Biochemist: A helical lysine stands out at this site, meeting two aspartates and a tyrosine from an antibody Fv. The target is a bacterial HTH gntR-type domain-containing protein: MLLLDHKSRLPIYTQLYQEILRLSALGAMVPGEQLPSVRALAQELGVNPNTVQKAYQLLEHDGYICSVPGKGSFLCDMGDEAAKKKREAEQALEHAIRSALENAVSPDEIRALVERILTGGEAT

The starting Fv is: VH: QVQLVQSGAEVKKPGASVKVSCKASGYTFPDHDIHWVRQAPGQGLEWMGYILAFLNYIKYNEKFKGKATMTSDTSASTAYMELSSLRSDDTAVYYCARADNNKDGVFLYWGQGTTVTVSS VL: DIVMTQSPSTLSASVGDRVTITCKASQSVESYVAWYQQKPGKAPKLLISDASSLQSGVPSRFSGSGSGTEFTLTISSLQPDDFATYFCQQNFTFHATFGQGTKLEIK

Here is the predicted structure of the unmutated complex.
Amino acid sequence: MLLLDHKSRLPIYTQLYQEILRLSALGAMVPGEQLPSVRALAQELGVNPNTVQKAYQLLEHDGYICSVPGKGSFLCDMGDEAAKKKREAEQALEHAIRSALENAVSPDEIRALVERILTGGEAT
Amino acid sequence: QVQLVQSGAEVKKPGASVKVSCKASGYTFPDHDIHWVRQAPGQGLEWMGYILAFLNYIKYNEKFKGKATMTSDTSASTAYMELSSLRSDDTAVYYCARADNNKDGVFLYWGQGTTVTVSS
Amino acid sequence: DIVMTQSPSTLSASVGDRVTITCKASQSVESYVAWYQQKPGKAPKLLISDASSLQSGVPSRFSGSGSGTEFTLTISSLQPDDFATYFCQQNFTFHATFGQGTKLEIK
Repeated sequence: MLLLDHKSRLPIYTQLYQEILRLSALGAMVPGEQLPSVRALAQELGVNPNTVQKAYQLLEHDGYICSVPGKGSFLCDMGDEAAKKKREAEQALEHAIRSALENAVSPDEIRALVERILTGGEAT
Repeated sequence: QVQLVQSGAEVKKPGASVKVSCKASGYTFPDHDIHWVRQAPGQGLEWMGYILAFLNYIKYNEKFKGKATMTSDTSASTAYMELSSLRSDDTAVYYCARADNNKDGVFLYWGQGTTVTVSS
Repeated sequence: DIVMTQSPSTLSASVGDRVTITCKASQSVESYVAWYQQKPGKAPKLLISDASSLQSGVPSRFSGSGSGTEFTLTISSLQPDDFATYFCQQNFTFHATFGQGTKLEIK
């Protein structure tokens, strides 16, 4: 189930991009699973088909979905570009944690912040 | 308040290059794409492409591939467009623009424009 | 690419007149058309999105209509401030395309 917030400061296509990744991370969508067509999803969500197509193009560019001619778009295994972006995000997270420790943020404070972020929703 | 502030007017000779900047404020720069639109003297508007810094993604109008290069600097909240191998028909006002949050491709916010003049 | 064709190219009218500008798309863009006003030396200003949705702060004398391939911008009672060039634009595809513009001259 895709959740859009029209009052968010994030563009609709960014929300779609993030929602598809969230469902994949939670196991609600698995590799090989077919995504709805651009037209069908746009109709379901009440948004411009261009917006859905943009989100799909971004996901495909990053290696999270694959298009198969005549069959549609599918959630695919992580490609080289997606794996690189994940690794870069992990490195940035490690750097931030190390910096917090160097600036007297305790391990317990770090754990509490992470828990709040993971249960409280979007990162800013 | 969303604002886009562009660099000043440029006068260039044919064959030179120019880099136009667009500094954004009032929102989280990498979360929204920045579009570039040109307007030749006395003419209409022509979409050139966009850059989305969040994903390091660039989409060009095919007409401008090889002519335009779009980049950004997230730490400065600034988008750039470089035009290479300038010709007299590249003389135009160049705008950066950002869409409304909920309506992709509907340009609610515009820079003031940068006049690029290419003369021999 | 979707071609947007405006008519007329130039329109002369008096204060108080009702004016209509037409925009034709080379294929259906459903209702995904925006209208912009541009004054000399200034960036375009959004007036209407989704063919008929008036942007906040735009005077109610501006209205838009149409779907598919034909769209109109109407100014119900022309004011001196309305002297400008008007552009239609489709956002049905990622490759935004604009009409060539209609110059409205007030006499």

Structural biologist: Every structure and binding outcome here comes from computation, not measurement. H: and L: mark the antibody's heavy and light chains, each numbered sequentially, and target residues have no prefix.

Biochemist: H:Y57 rests against L58 and H61. Should I expect H:Y57→H to boost binding?

Structural biologist: No, expect a decline. The variant has no reliable modelled placement, but the smaller, more polar ring probably covers L58 less well.

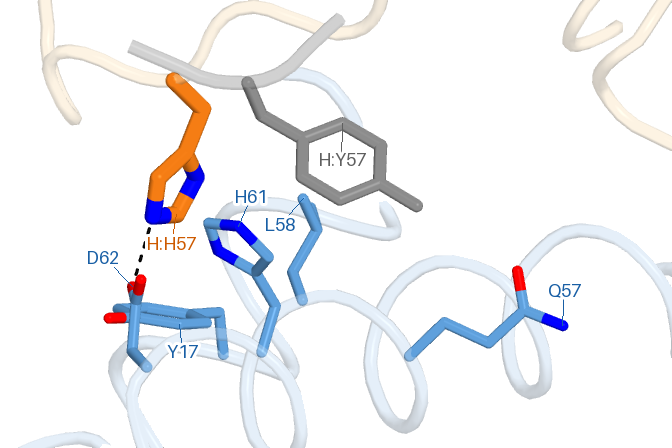
H:Y57→H near L58 and H61, with the old side chain gray, the new one orange and target residues blue. Here and below, any dashes link polar atoms that lie close in one sampled model; the text follows the consensus of the predictions, so the two can differ.

Biochemist: H:D33 makes a salt bridge with K54 and a backbone hydrogen bond to Y13, while the L:N91 backbone bonds to N48. What happens with H:D33→L + L:N91→Q?

Structural biologist: Predicted binding drops sharply, and the pose is uncertain. Losing the charge opposite K54 is a plausible cause, though neither edit is isolated.

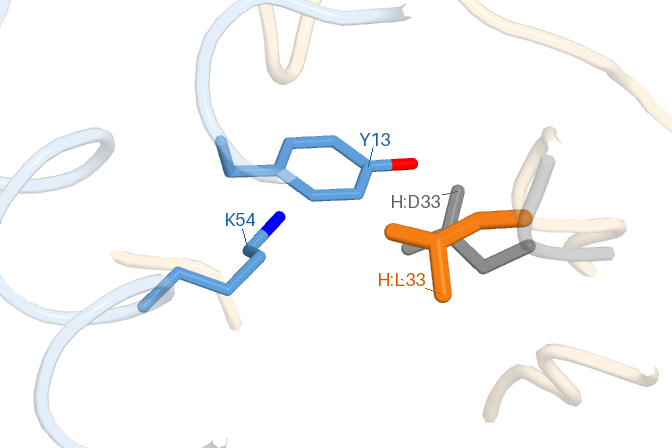
H:D33→L beside Y13 and K54.

Biochemist: H:D31 touches L10. Is H:D31→M enhancing, neutral or detrimental?

Structural biologist: Neutral, by prediction, so it is not kept. Methionine still touches L10 and adds a backbone hydrogen bond to T14. Other heavy-chain residues gain packing on Y13 and T14, without evident benefit.

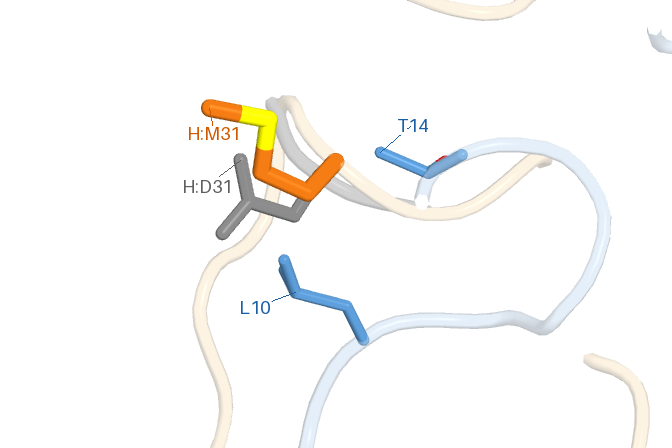
H:D31→M beside L10 and T14.

Biochemist: H:Y57 covers L58 and H61, and L:Y32 lies against N48 and P49. Good or bad for binding: H:Y57→H + L:Y32→R?

Structural biologist: Very bad in the prediction, with no dependable pose. The histidine alone costs less, which suggests that replacing L:Y32 adds damage.

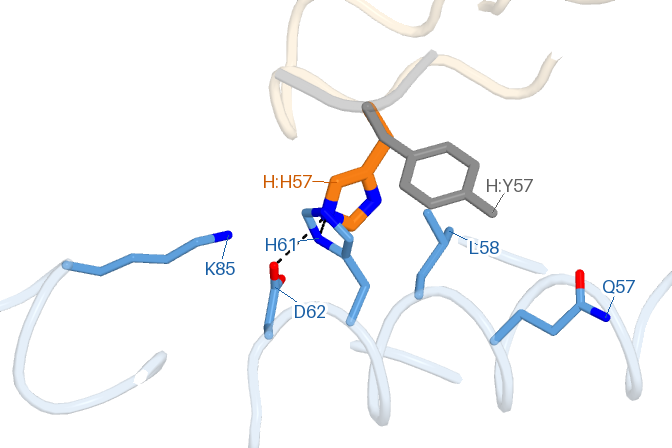
H:Y57→H amid Q57, L58, H61, D62 and K85.

Biochemist: L:S31, in CDR-L1, has no stable target contact. Should I expect L:S31→K to help?

Structural biologist: Yes, a boost is predicted, making this the best design so far. The lysine finds no steady partner either, so contacts do not explain the gain.

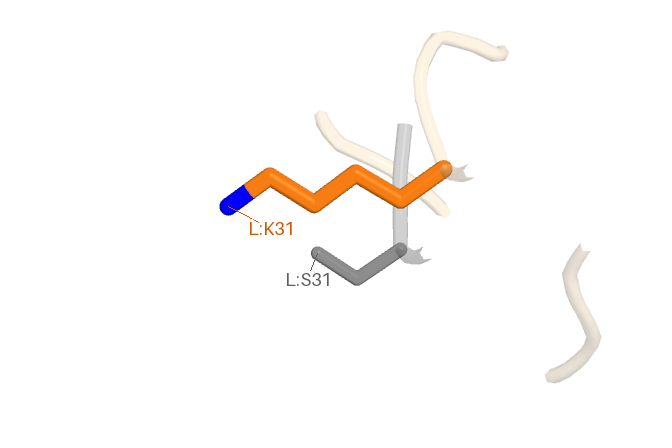
L:S31→K, with no target residue close enough to draw.

Biochemist: Building on that, what happens when L:Y32→N replaces the ring against N48 and P49?

Structural biologist: Computed binding falls steeply, and no trustworthy pose emerges. Asparagine is probably too small and polar to replace an aromatic face against proline.

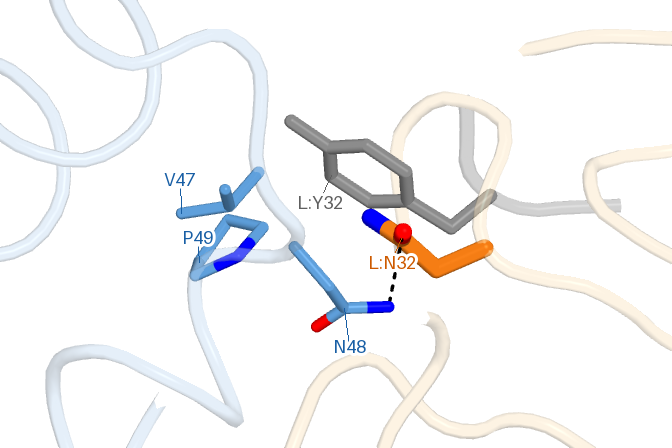
L:Y32→N near V47, N48 and P49.

Biochemist: H:D104, in CDR-H3, contacts Y13, hydrogen-bonds to N50, and both packs and pairs its charge with K54. How would you classify H:D104→F?

Structural biologist: Strongly detrimental, as modelled. The new contacts are uncertain, but a bulky ring likely crowds this polar spot and cannot supply its bonds.

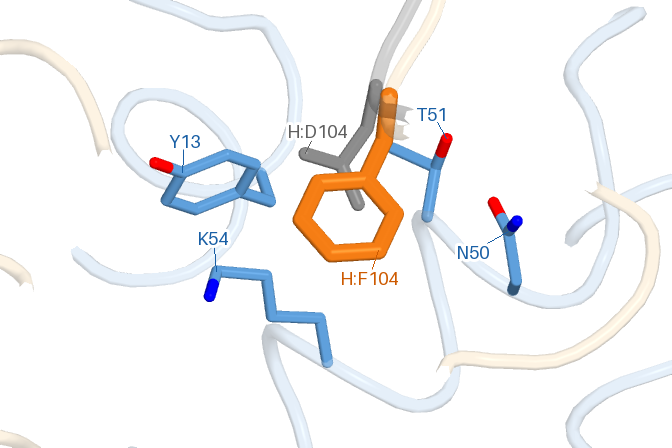
H:D104→F among Y13, N50, T51 and K54.

Biochemist: L:F94, in CDR-L3, makes a backbone hydrogen bond to N50. Is L:F94→Q good or bad?

Structural biologist: Good for predicted binding, and it joins L:K31 in the best design so far. Glutamine lies along K54 and hydrogen-bonds to Q57, although both this position and H:D104 lose their bonds to N50. A flexible amide seems to suit this polar helix face better than a phenyl ring.

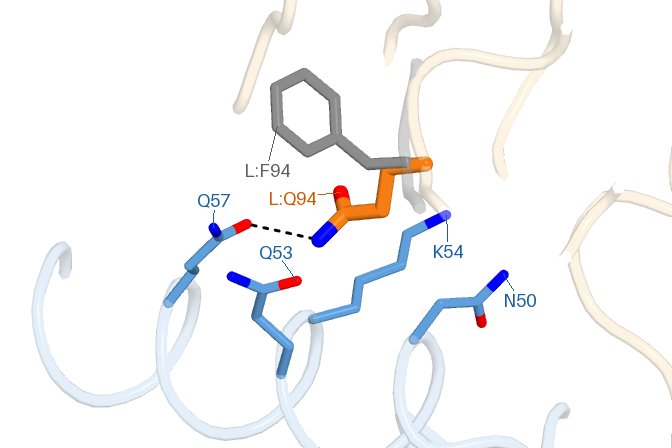
L:F94→Q near N50, Q53, K54 and Q57.

Biochemist: H:D31 touches L10, and H:L55 nestles against Y17 and L58. Should I expect a boost from H:D31→N + H:L55→G?

Structural biologist: No, expect weaker binding. Asparagine retains L10, while glycine makes no lasting contact. The missing leucine side chain is the likelier cause, though this step does not separate the edits.

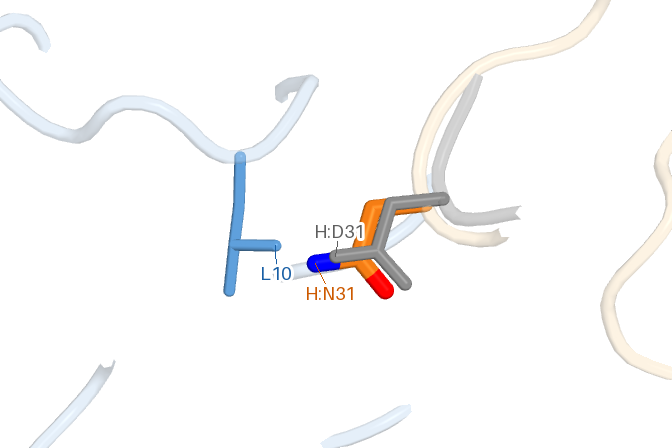
H:D31→N beside L10.

Biochemist: In CDR-H2, H:F54 leans on Y17, and H:L55 on Y17 and L58. What happens with H:F54→K + H:L55→K?

Structural biologist: Predicted binding goes up, and both edits enter the best design so far. H:K54 only grazes Q18, but H:K55 packs against Y17, hydrogen-bonds to it and forms a salt bridge with D62. Elsewhere, H:D104 trades K54 for packing and a hydrogen bond with T51, and H:D33 loses its backbone bond to Y13. Lysine's greasy stem and charged tip plausibly suit Y17 and D62, but the credit belongs to the pair.

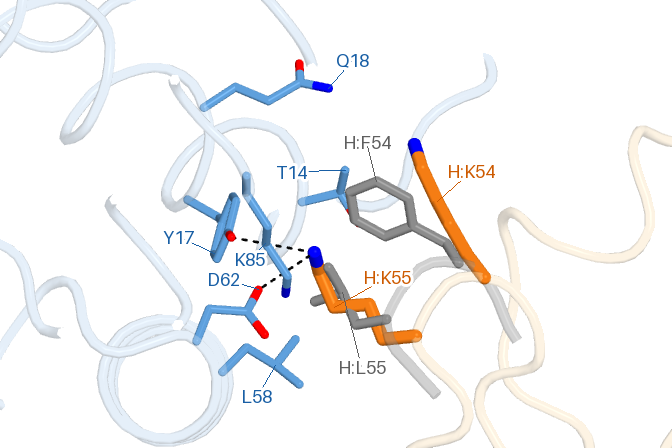
H:F54→K + H:L55→K near Y17, Q18, L58 and D62.

Biochemist: H:L52 contacts L58, and L:E30 just brushes P49. How would you classify H:L52→F + L:E30→F?

Structural biologist: Detrimental, by prediction. H:F52 reaches Y13 as well as L58, and L:F30 meets R39, but H:N101 loses its hydrogen bonds to the R9 and I12 backbone. The added bulk may shift CDR-H3, and either edit could be responsible.

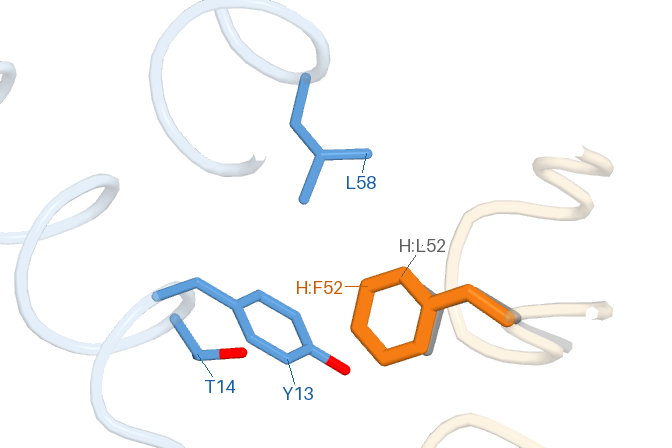
H:L52→F near Y13, T14 and L58.

Biochemist: Back to the tyrosine against N48 and P49. Good or bad: L:Y32→L?

Structural biologist: Bad, with a large predicted loss. Leucine keeps N48 but not P49. L:F92 also loses P49 and H:D104 loses Y13, while L:Q94 gains contact with N50. Taken with asparagine and arginine, this suggests that the site needs tyrosine's broad ring, and hydrophobicity alone is insufficient.

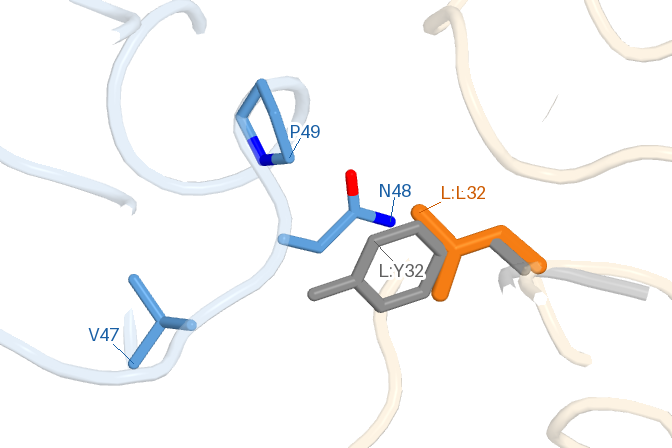
L:Y32→L near V47, N48 and P49.

Biochemist: H:K54 grazes Q18, and H:N101 hydrogen-bonds to the backbone of S8, R9 and I12. Should I expect H:K54→Q + H:N101→D to boost binding?

Structural biologist: No, expect little change, so neither is kept. H:Q54 has no steady contact. H:D101 exchanges the backbone bonds for packing and a salt bridge with R9, which now also lies near the positive H:R98. Those gains and costs may cancel.

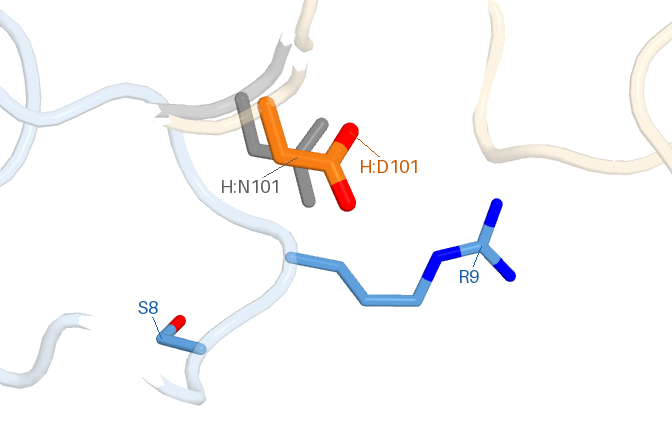
H:N101→D beside S8 and R9.

Biochemist: L:F92 sits against P49. What happens with L:F92→L?

Structural biologist: Predicted binding stays put, and phenylalanine remains. Leucine still covers P49, which is apparently enough here, although H:D104 loses its Y13 contact.

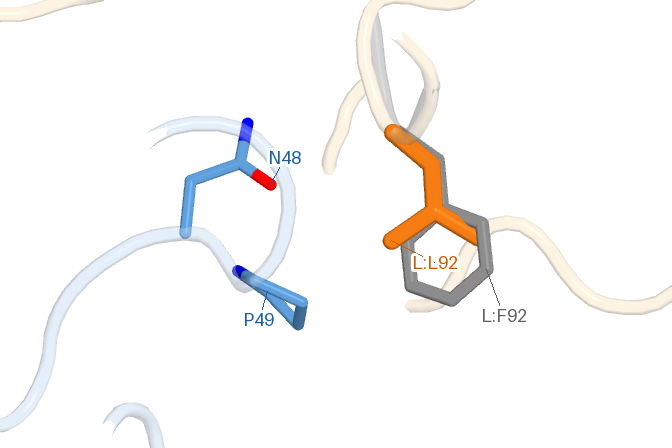
L:F92→L beside N48 and P49.

Biochemist: H:D104 now touches Y13 and T51, hydrogen-bonding to the latter. In this setting, is H:D104→F enhancing, neutral or detrimental?

Structural biologist: Again strongly detrimental in the prediction, without a reliable pose. This aspartate has no K54 salt bridge to lose now, so crowding or lost hydrogen bonding better fits both steps.

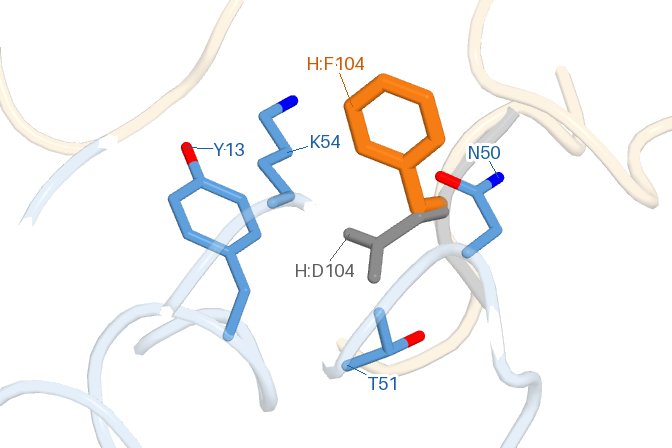
H:D104→F laid onto the earlier design's pose, with Y13, N50, T51 and K54.

Biochemist: L:A96 makes no consistent target contact. Good or bad: L:A96→T?

Structural biologist: Neither, as computed, so alanine stays. Threonine finds no steady partner, while H:D104 regains the K54 salt bridge and gives up Y13 and T51. The two arrangements may be roughly equivalent.

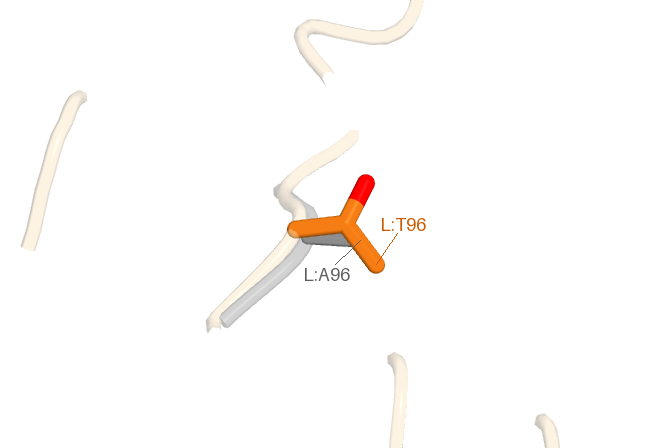
L:A96→T, with no target residue close enough to draw.

Biochemist: Which design ranks best overall?

Structural biologist: The one carrying L:S31→K + L:F94→Q + H:F54→K + H:L55→K. Its interface is confidently modelled, and its predicted binding is far better than the starting design's.

Its sequence is: VH: QVQLVQSGAEVKKPGASVKVSCKASGYTFPDHDIHWVRQAPGQGLEWMGYILAKKNYIKYNEKFKGKATMTSDTSASTAYMELSSLRSDDTAVYYCARADNNKDGVFLYWGQGTTVTVSS VL: DIVMTQSPSTLSASVGDRVTITCKASQSVEKYVAWYQQKPGKAPKLLISDASSLQSGVPSRFSGSGSGTEFTLTISSLQPDDFATYFCQQNFTQHATFGQGTKLEIK

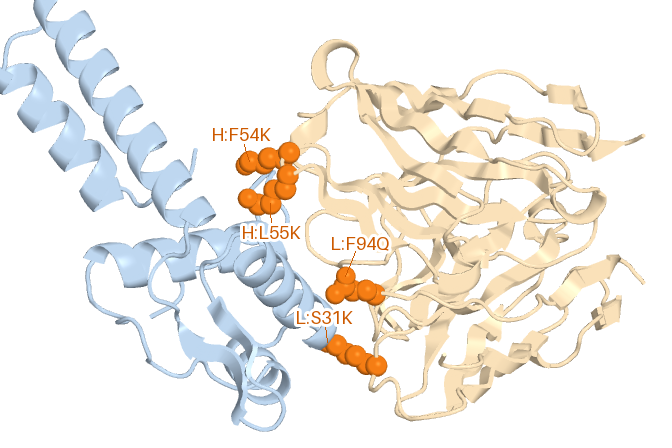
The whole final complex, with the target pale blue, the binder pale orange and side chains that differ from the start as orange spheres.

Biochemist: So what does this target want from a binder?

Structural biologist: The predictions favor tyrosines at L:32, against N48 and P49, and at H:57, against L58 and H61. They favor small acidic side chains near Y13, T51 and K54, clearly at H:104 and more tentatively at H:33. Along the helices, they favor long polar side chains: glutamine at L:94 reaching Q57, and the H:54 and H:55 lysine pair, with the latter meeting Y17 and D62. Lysine is also preferred at L:31, for no visible reason.

In the model, H:H32, H:N101 and H:N102 hold the target backbone between H6 and I12, while H:Y50 and H:L52 rest on K54 and L58 respectively. There is some latitude at H:31, L:92 and L:96. The predictions argue against replacing either the L:32 or H:57 tyrosine, or putting a bulky ring at H:104. On the weaker evidence of paired edits, they also discourage glycine at H:55 and phenylalanines at H:52 and L:30.